User: A tyrosine sits on a helix beside two acidic residues, with strands and loops completing this site on a DUF2283 domain-containing protein from Candidatus Lokiarchaeota archaeon.

The target is MIAVEKRKEELDFNFKFKTYSNGQLAVFLRDNNGFPIAEISIRDDNVDMNIDEFIFKDYSENITLAEMLYDSNLIKSSNRFVLIGKHLCPICQIVT

The starting binder, a nanobody, is EVQLVESGGGLVQAGGSLRLSCVASGIRFKYHAVAWYRQPPGNERDWVATIKLSLILYADSVKGRFTVSRDNAKNTLYLQMNSLEPEDTATYYCWDHTLEIWGQGTLVTVSS

Here is the predicted structure of the unmutated complex.
């Protein structure tokens, strides 16, 4: 998937999309100057997902950022979860 | 300061009901994986139930009798316990799996 940046007026960040080596969607946040903020996705070779789905890393360094993303309605979580280590991570999509 | 505080424990007769509360302060746990555990006297802590977003899981021993819910406006997790049995006697703990913190517990005693 070609990287696609989506931007709302007055947001502090933009999405950057890449692809992990296993074909899963990789989702990054960058600030308005293009500098990296976070990697909000995580890959899992044992999980099948749609091309527009990613495993949302909503723990550890991303705890506060995840709260903001959930509150903003910029991501849509599914009823599907993946166990990454000890963390239940939802499979999500970016809202277009 | 981040804290989880359980309440609602007490003495109840078998067949009765109680509702436990776990109030979080210093954080919003709305999107966290949060769980109830219980520790019977002289035993280890046993998992009871977990909630994460729309996902709710129960231990087999409590399915159909216990219900977990969350009130995000009050930053509170609930455990509704019905059809209580003496084997449900334990200290009940709230656990935030995302932050790895425990509450102090609330004692439930079910008499026959």

Numbering is sequential along each chain, not by an antibody scheme. What are the answers based on?

Expert: Every structure and binding outcome here is predicted, and none is measured.

User: Which binds more tightly, the starting design or K52R in CDR2?

Expert: The starting design, by a large predicted margin. Its Lys52 forms a salt bridge with target Asp58, lies against Phe81 and hydrogen-bonds to the Leu88 backbone. Arginine keeps the charge but yields no reliable pose, perhaps because its broader tip fits poorly.

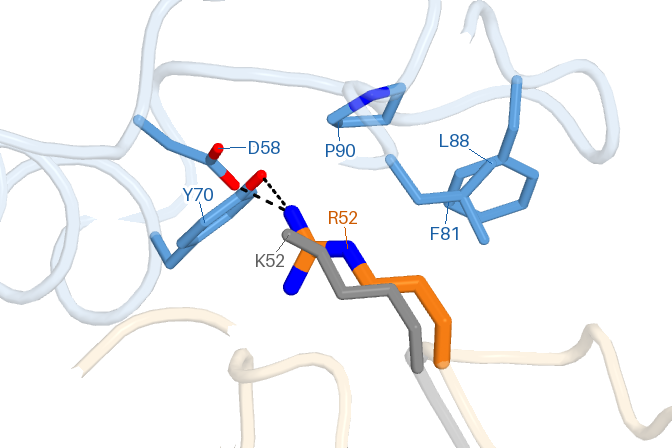
K52R near target Asp58, Phe81 and Leu88, with the old side chain gray, the new one orange and the target's residues blue. Only one of the repeated predictions is pictured each time, with dashes for its possible hydrogen bonds; only those that persist from model to model count as bonds in the text.

User: What is the expected outcome of S54Y, also in CDR2?

Expert: Likely impaired binding. Binder Ser54 hydrogen-bonds to target Asn79, while the tyrosine variant has no dependable pose. The ring may be too bulky here.

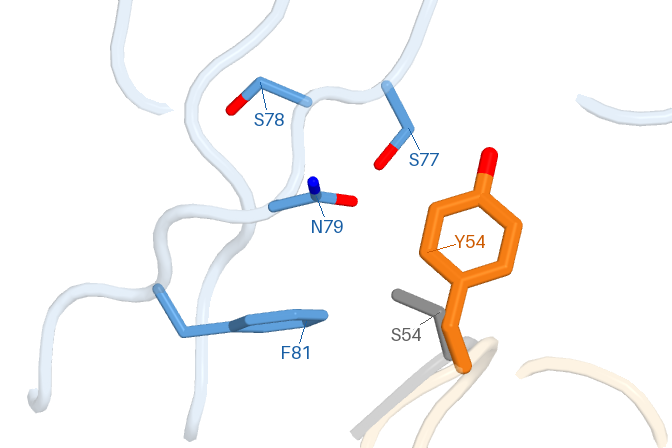
S54Y beside target Ser77, Asn79 and Phe81.

User: Is A33Q in CDR1 better, worse or a tie?

Expert: Far better in the prediction, making it the best design so far. Binder Ala33 has no lasting contact. Glutamine hydrogen-bonds to the backbone of target Lys86 and Leu88 and packs against Leu88, while binder His97 gains contact with target His87. The amide apparently reaches backbone groups that alanine cannot use.

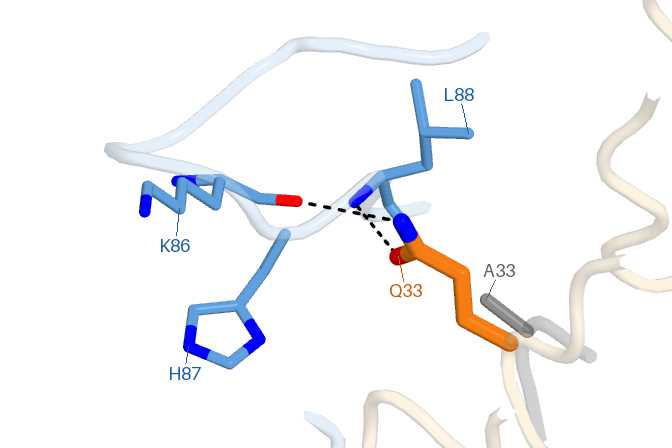
A33Q with target Lys86, His87 and Leu88.

User: Does adding L55Q in CDR2 at least match that design?

Expert: No, it is predicted to fall short. Binder Leu55 rests on target Phe81 and Leu88. Glutamine keeps only Phe81, although binder Gln33 picks up target His87. Leucine probably suits this hydrophobic patch better than an amide.

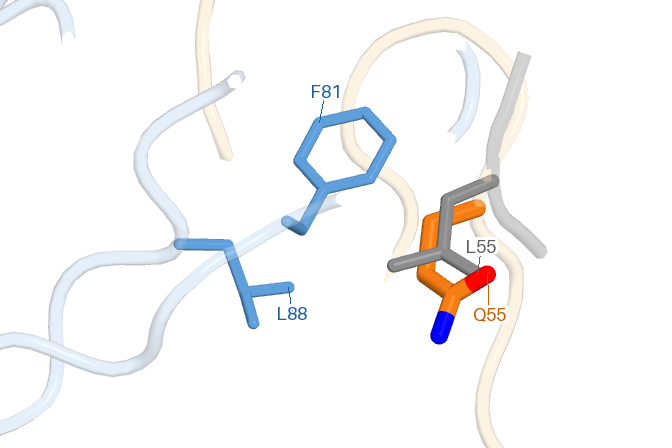
L55Q beside target Phe81 and Leu88.

User: Would ordering R28Q, in CDR1, give me a better binder?

Expert: No, a much worse one is expected. Binder Arg28 forms salt bridges with Glu67 and Asp71 on the target helix. Glutamine makes no stable contact, and binder His97 loses target His87. Losing the charge pairing with nothing to replace it may be the cost.

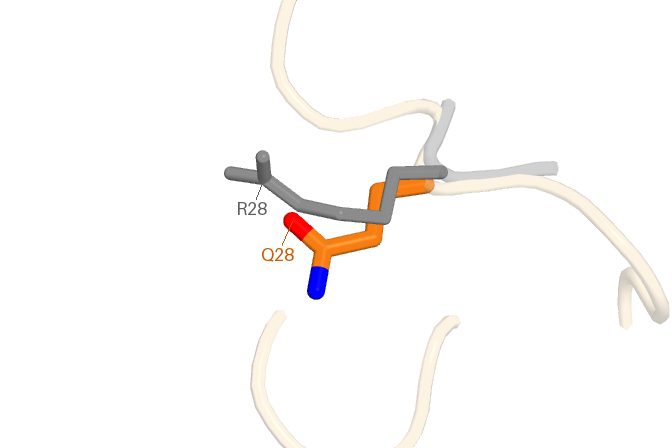
R28Q, with the old binder laid onto the new pose and no target residue near enough to draw.

User: Does L53G in CDR2 weaken or strengthen the association?

Expert: It weakens the modelled association. Binder Leu53 nestles against target Tyr70, Phe81 and Pro90. Glycine gives up all three, probably leaving a hydrophobic gap, and binder Tyr31 stops packing against target Asp71.

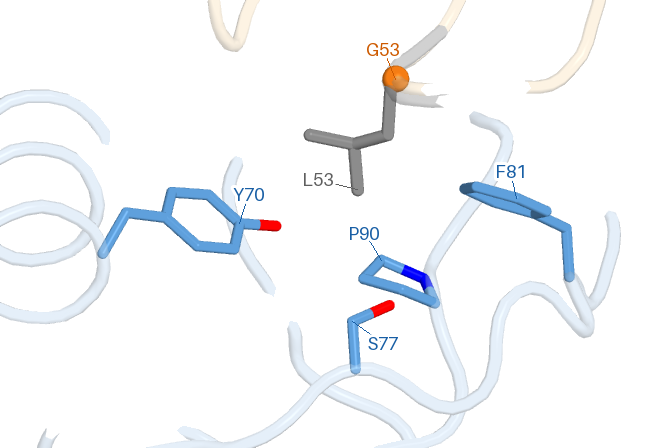
L53G among target Tyr70, Phe81 and Pro90.

User: Which holds on more tightly, Y31L in CDR1 or the best design so far?

Expert: The best design so far, by a wide computed margin. Binder Tyr31 lies along target Glu67, Tyr70 and Asp71, hydrogen-bonding to Asp71. Leucine keeps the first two but loses Asp71, suggesting that the ring's reach and hydroxyl matter.

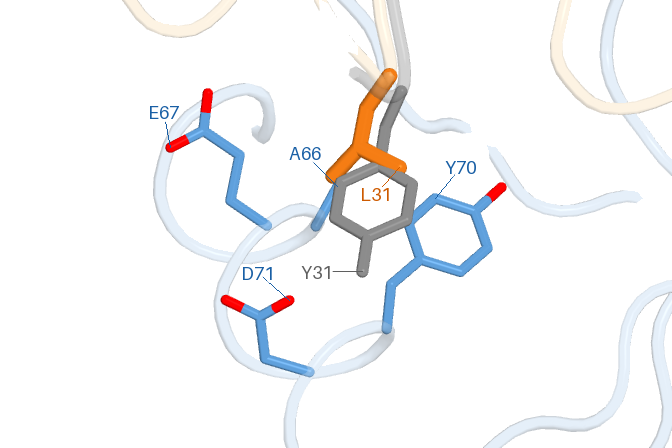
Y31L with target Glu67, Tyr70 and Asp71.

User: What should I expect from Q33P/S54G, spanning CDR1 and CDR2?

Expert: Severely impaired predicted binding, with no trustworthy pose. Proline lacks the amide that binds the backbone of target Lys86 and Leu88, and glycine lacks the hydroxyl that can meet Asn79. Their separate effects cannot be told apart.

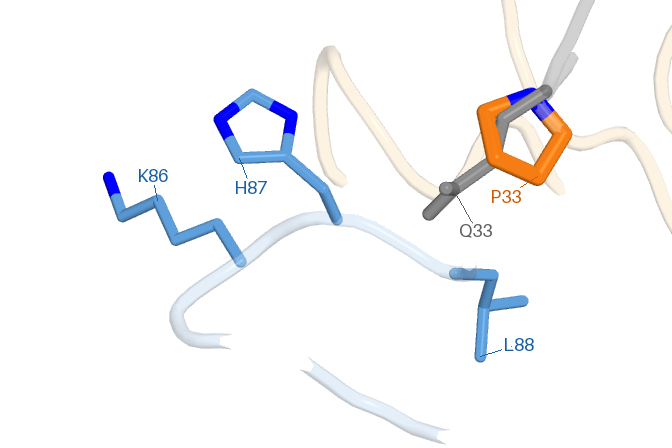
The Q33P edit near target Lys86, His87 and Leu88.

User: Better, worse or tie for L99I in CDR3?

Expert: Better, as modelled, so it joins A33Q in the best design so far. Both side chains only graze target Ile63, so the contacts do not explain the gain.

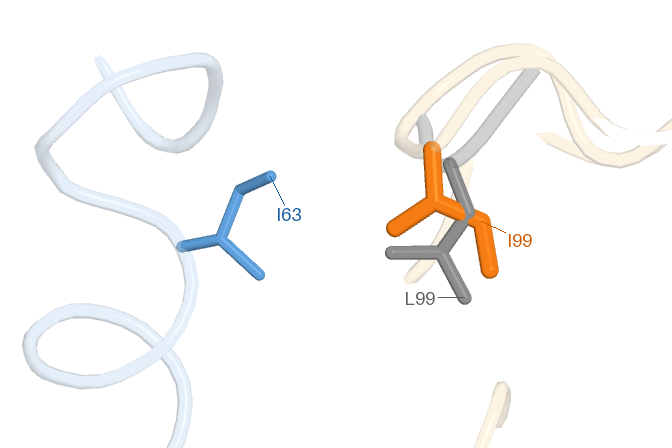
L99I beside target Ile63.

User: I need something at least that good. Does Y31K clear the bar?

Expert: No, it is predicted to fall far short. Of binder Tyr31's partners, lysine keeps only target Tyr70. Binder Arg28 also loses its packing on target Glu67 and its salt bridge to Asp71. Even beside two acids, a positive charge seems a poor substitute for a hydrogen-bonding ring.

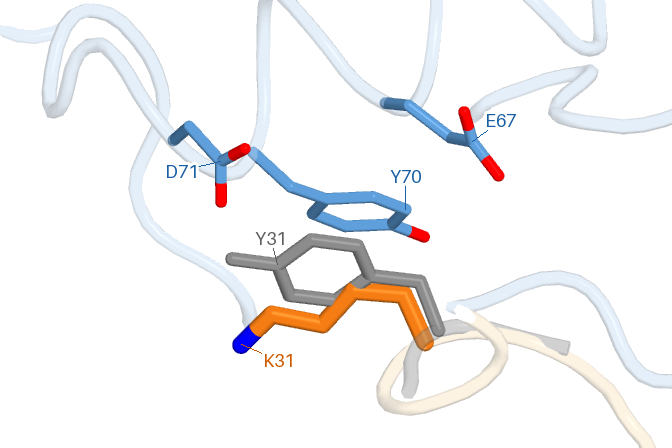
Y31K with target Glu67, Tyr70 and Asp71.

User: Would L55Y get me a better binder?

Expert: No, a worse one is predicted. Tyrosine touches target Phe81 and Leu88 just as leucine does, so the contacts leave this unexplained. With glutamine also worse, leucine's shape and nonpolar character may both count.

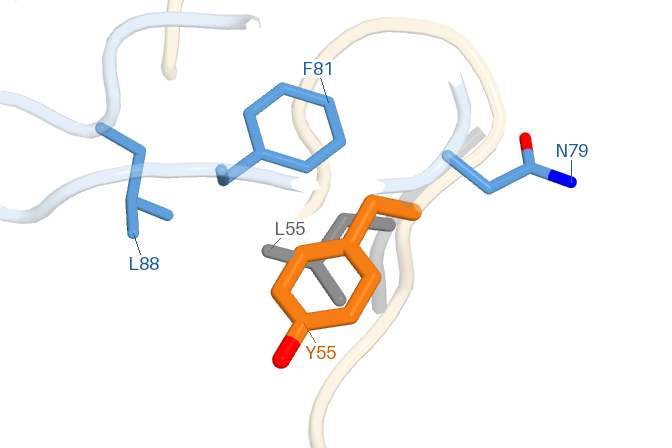
L55Y near target Asn79, Phe81 and Leu88.

User: Does S54D/H97L, in CDR2 and CDR3, strengthen or weaken binding?

Expert: It strengthens predicted binding, and both edits carry forward. Binder Asp54 drops serine's hydrogen bond to target Asn79 and has no steady partner. Binder Leu97 packs against target Lys86 and His87 as histidine does, but without the hydrogen bond to the Lys86 backbone. Those bonds appear dispensable here, though the contacts do not explain the gain and neither edit can be credited alone.

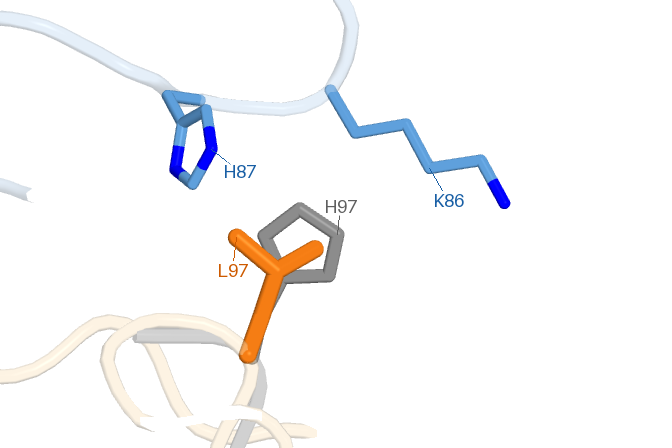
The H97L edit beside target Lys86 and His87.

User: Which is tighter, that design or its L53V/L97I variant?

Expert: That design is predicted to be tighter. Binder Val53 only brushes target Tyr70 and loses Phe81 and Pro90, while Ile97 keeps target Lys86 but loses His87. New salt bridges, from binder Lys30 to target Asp71 and binder Glu100 to target Lys86, apparently do not offset the lost packing. Either edit, or both, could be responsible.

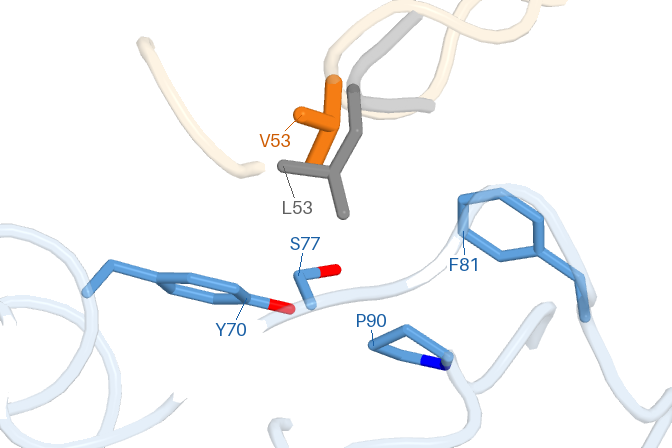
The L53V edit among target Tyr70, Phe81 and Pro90.

User: What is the outlook for R28T?

Expert: Likely comparable binding, so Arg28 stays. Threonine loses both salt bridges and just skims target Glu67, but binder Lys30 now pairs with target Asp71. That may compensate in a way not seen with R28Q, which sits in an earlier design.

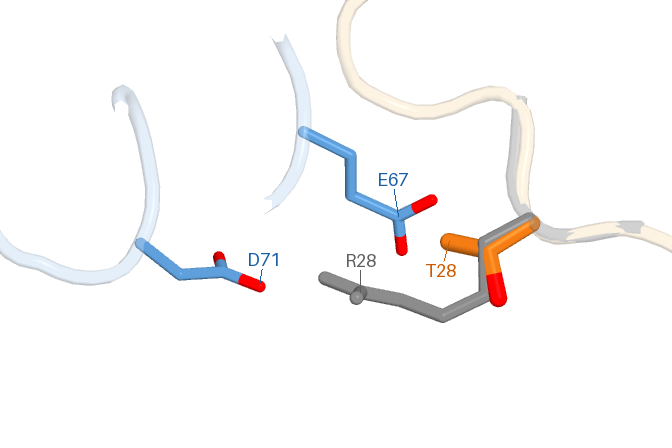
R28T near target Glu67 and Asp71.

User: And R28S: better, worse or tie?

Expert: A predicted tie, leaving the best design so far unchanged. Serine also makes only glancing contact with target Glu67, and binder Lys30 again pairs with target Asp71. The helix seems to accept a positive partner from either position.

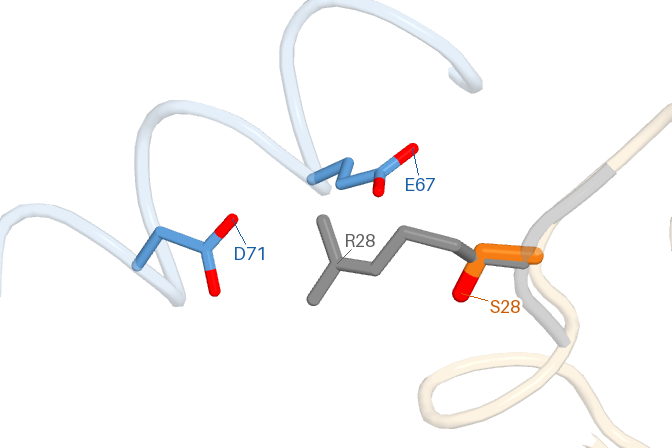
R28S near target Glu67 and Asp71.

User: Does Q33D at least equal the best design so far?

Expert: No, its computed binding is far weaker. Aspartate keeps a hydrogen bond to the target's Leu88 backbone but loses the one to Lys86 and the packing on His87 and Leu88. It is shorter than glutamine and cannot donate a hydrogen bond when charged, which probably explains the loss.

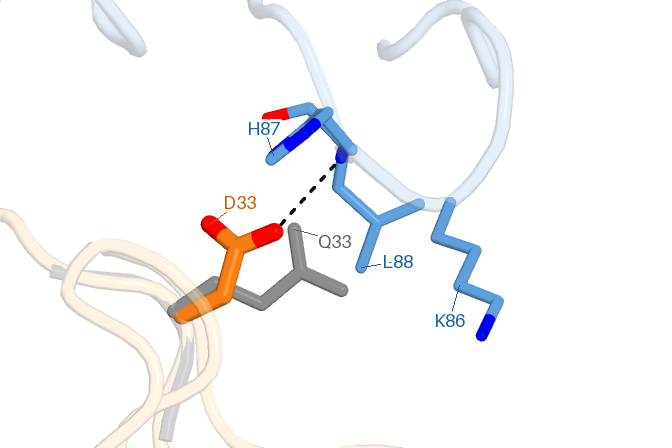
Q33D with target Lys86, His87 and Leu88.

User: Which design is best overall, and what does this target want?

Expert: The best is A33Q/S54D/H97L/L99I, predicted to bind far better than the start, with a confidently modelled interface.

Its sequence is EVQLVESGGGLVQAGGSLRLSCVASGIRFKYHQVAWYRQPPGNERDWVATIKLDLILYADSVKGRFTVSRDNAKNTLYLQMNSLEPEDTATYYCWDLTIEIWGQGTLVTVSS

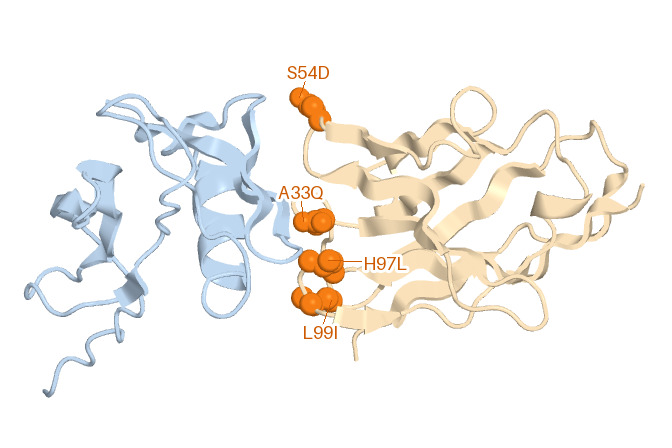
The final complex, with the target pale blue, the binder pale orange and side chains that differ from the start as orange spheres.

The predictions favor precise polar contacts around hydrophobic packing. Binder Gln33 and Lys52 engage the target backbone at Lys86 and Leu88, with Lys52 also pairing with Asp58. Binder Tyr31 supplies a ring and hydroxyl to the target helix, whose acids favor a positive partner from binder position 28 or 30.

Leucines at binder positions 53 and 55 cover the patch formed by target Tyr70, Phe81, Leu88 and Pro90. In CDR3, Leu97, favored together with Asp54, rests on target Lys86 and His87, while Thr98 and Ile99 meet target Ile63 in the final model.

The predictions argue against shrinking binder position 53, putting a ring at 54 or 55, or placing glutamine at 28 or 55. They most strongly discourage replacing Tyr31, Gln33 or Lys52, even with a near relative such as arginine for lysine.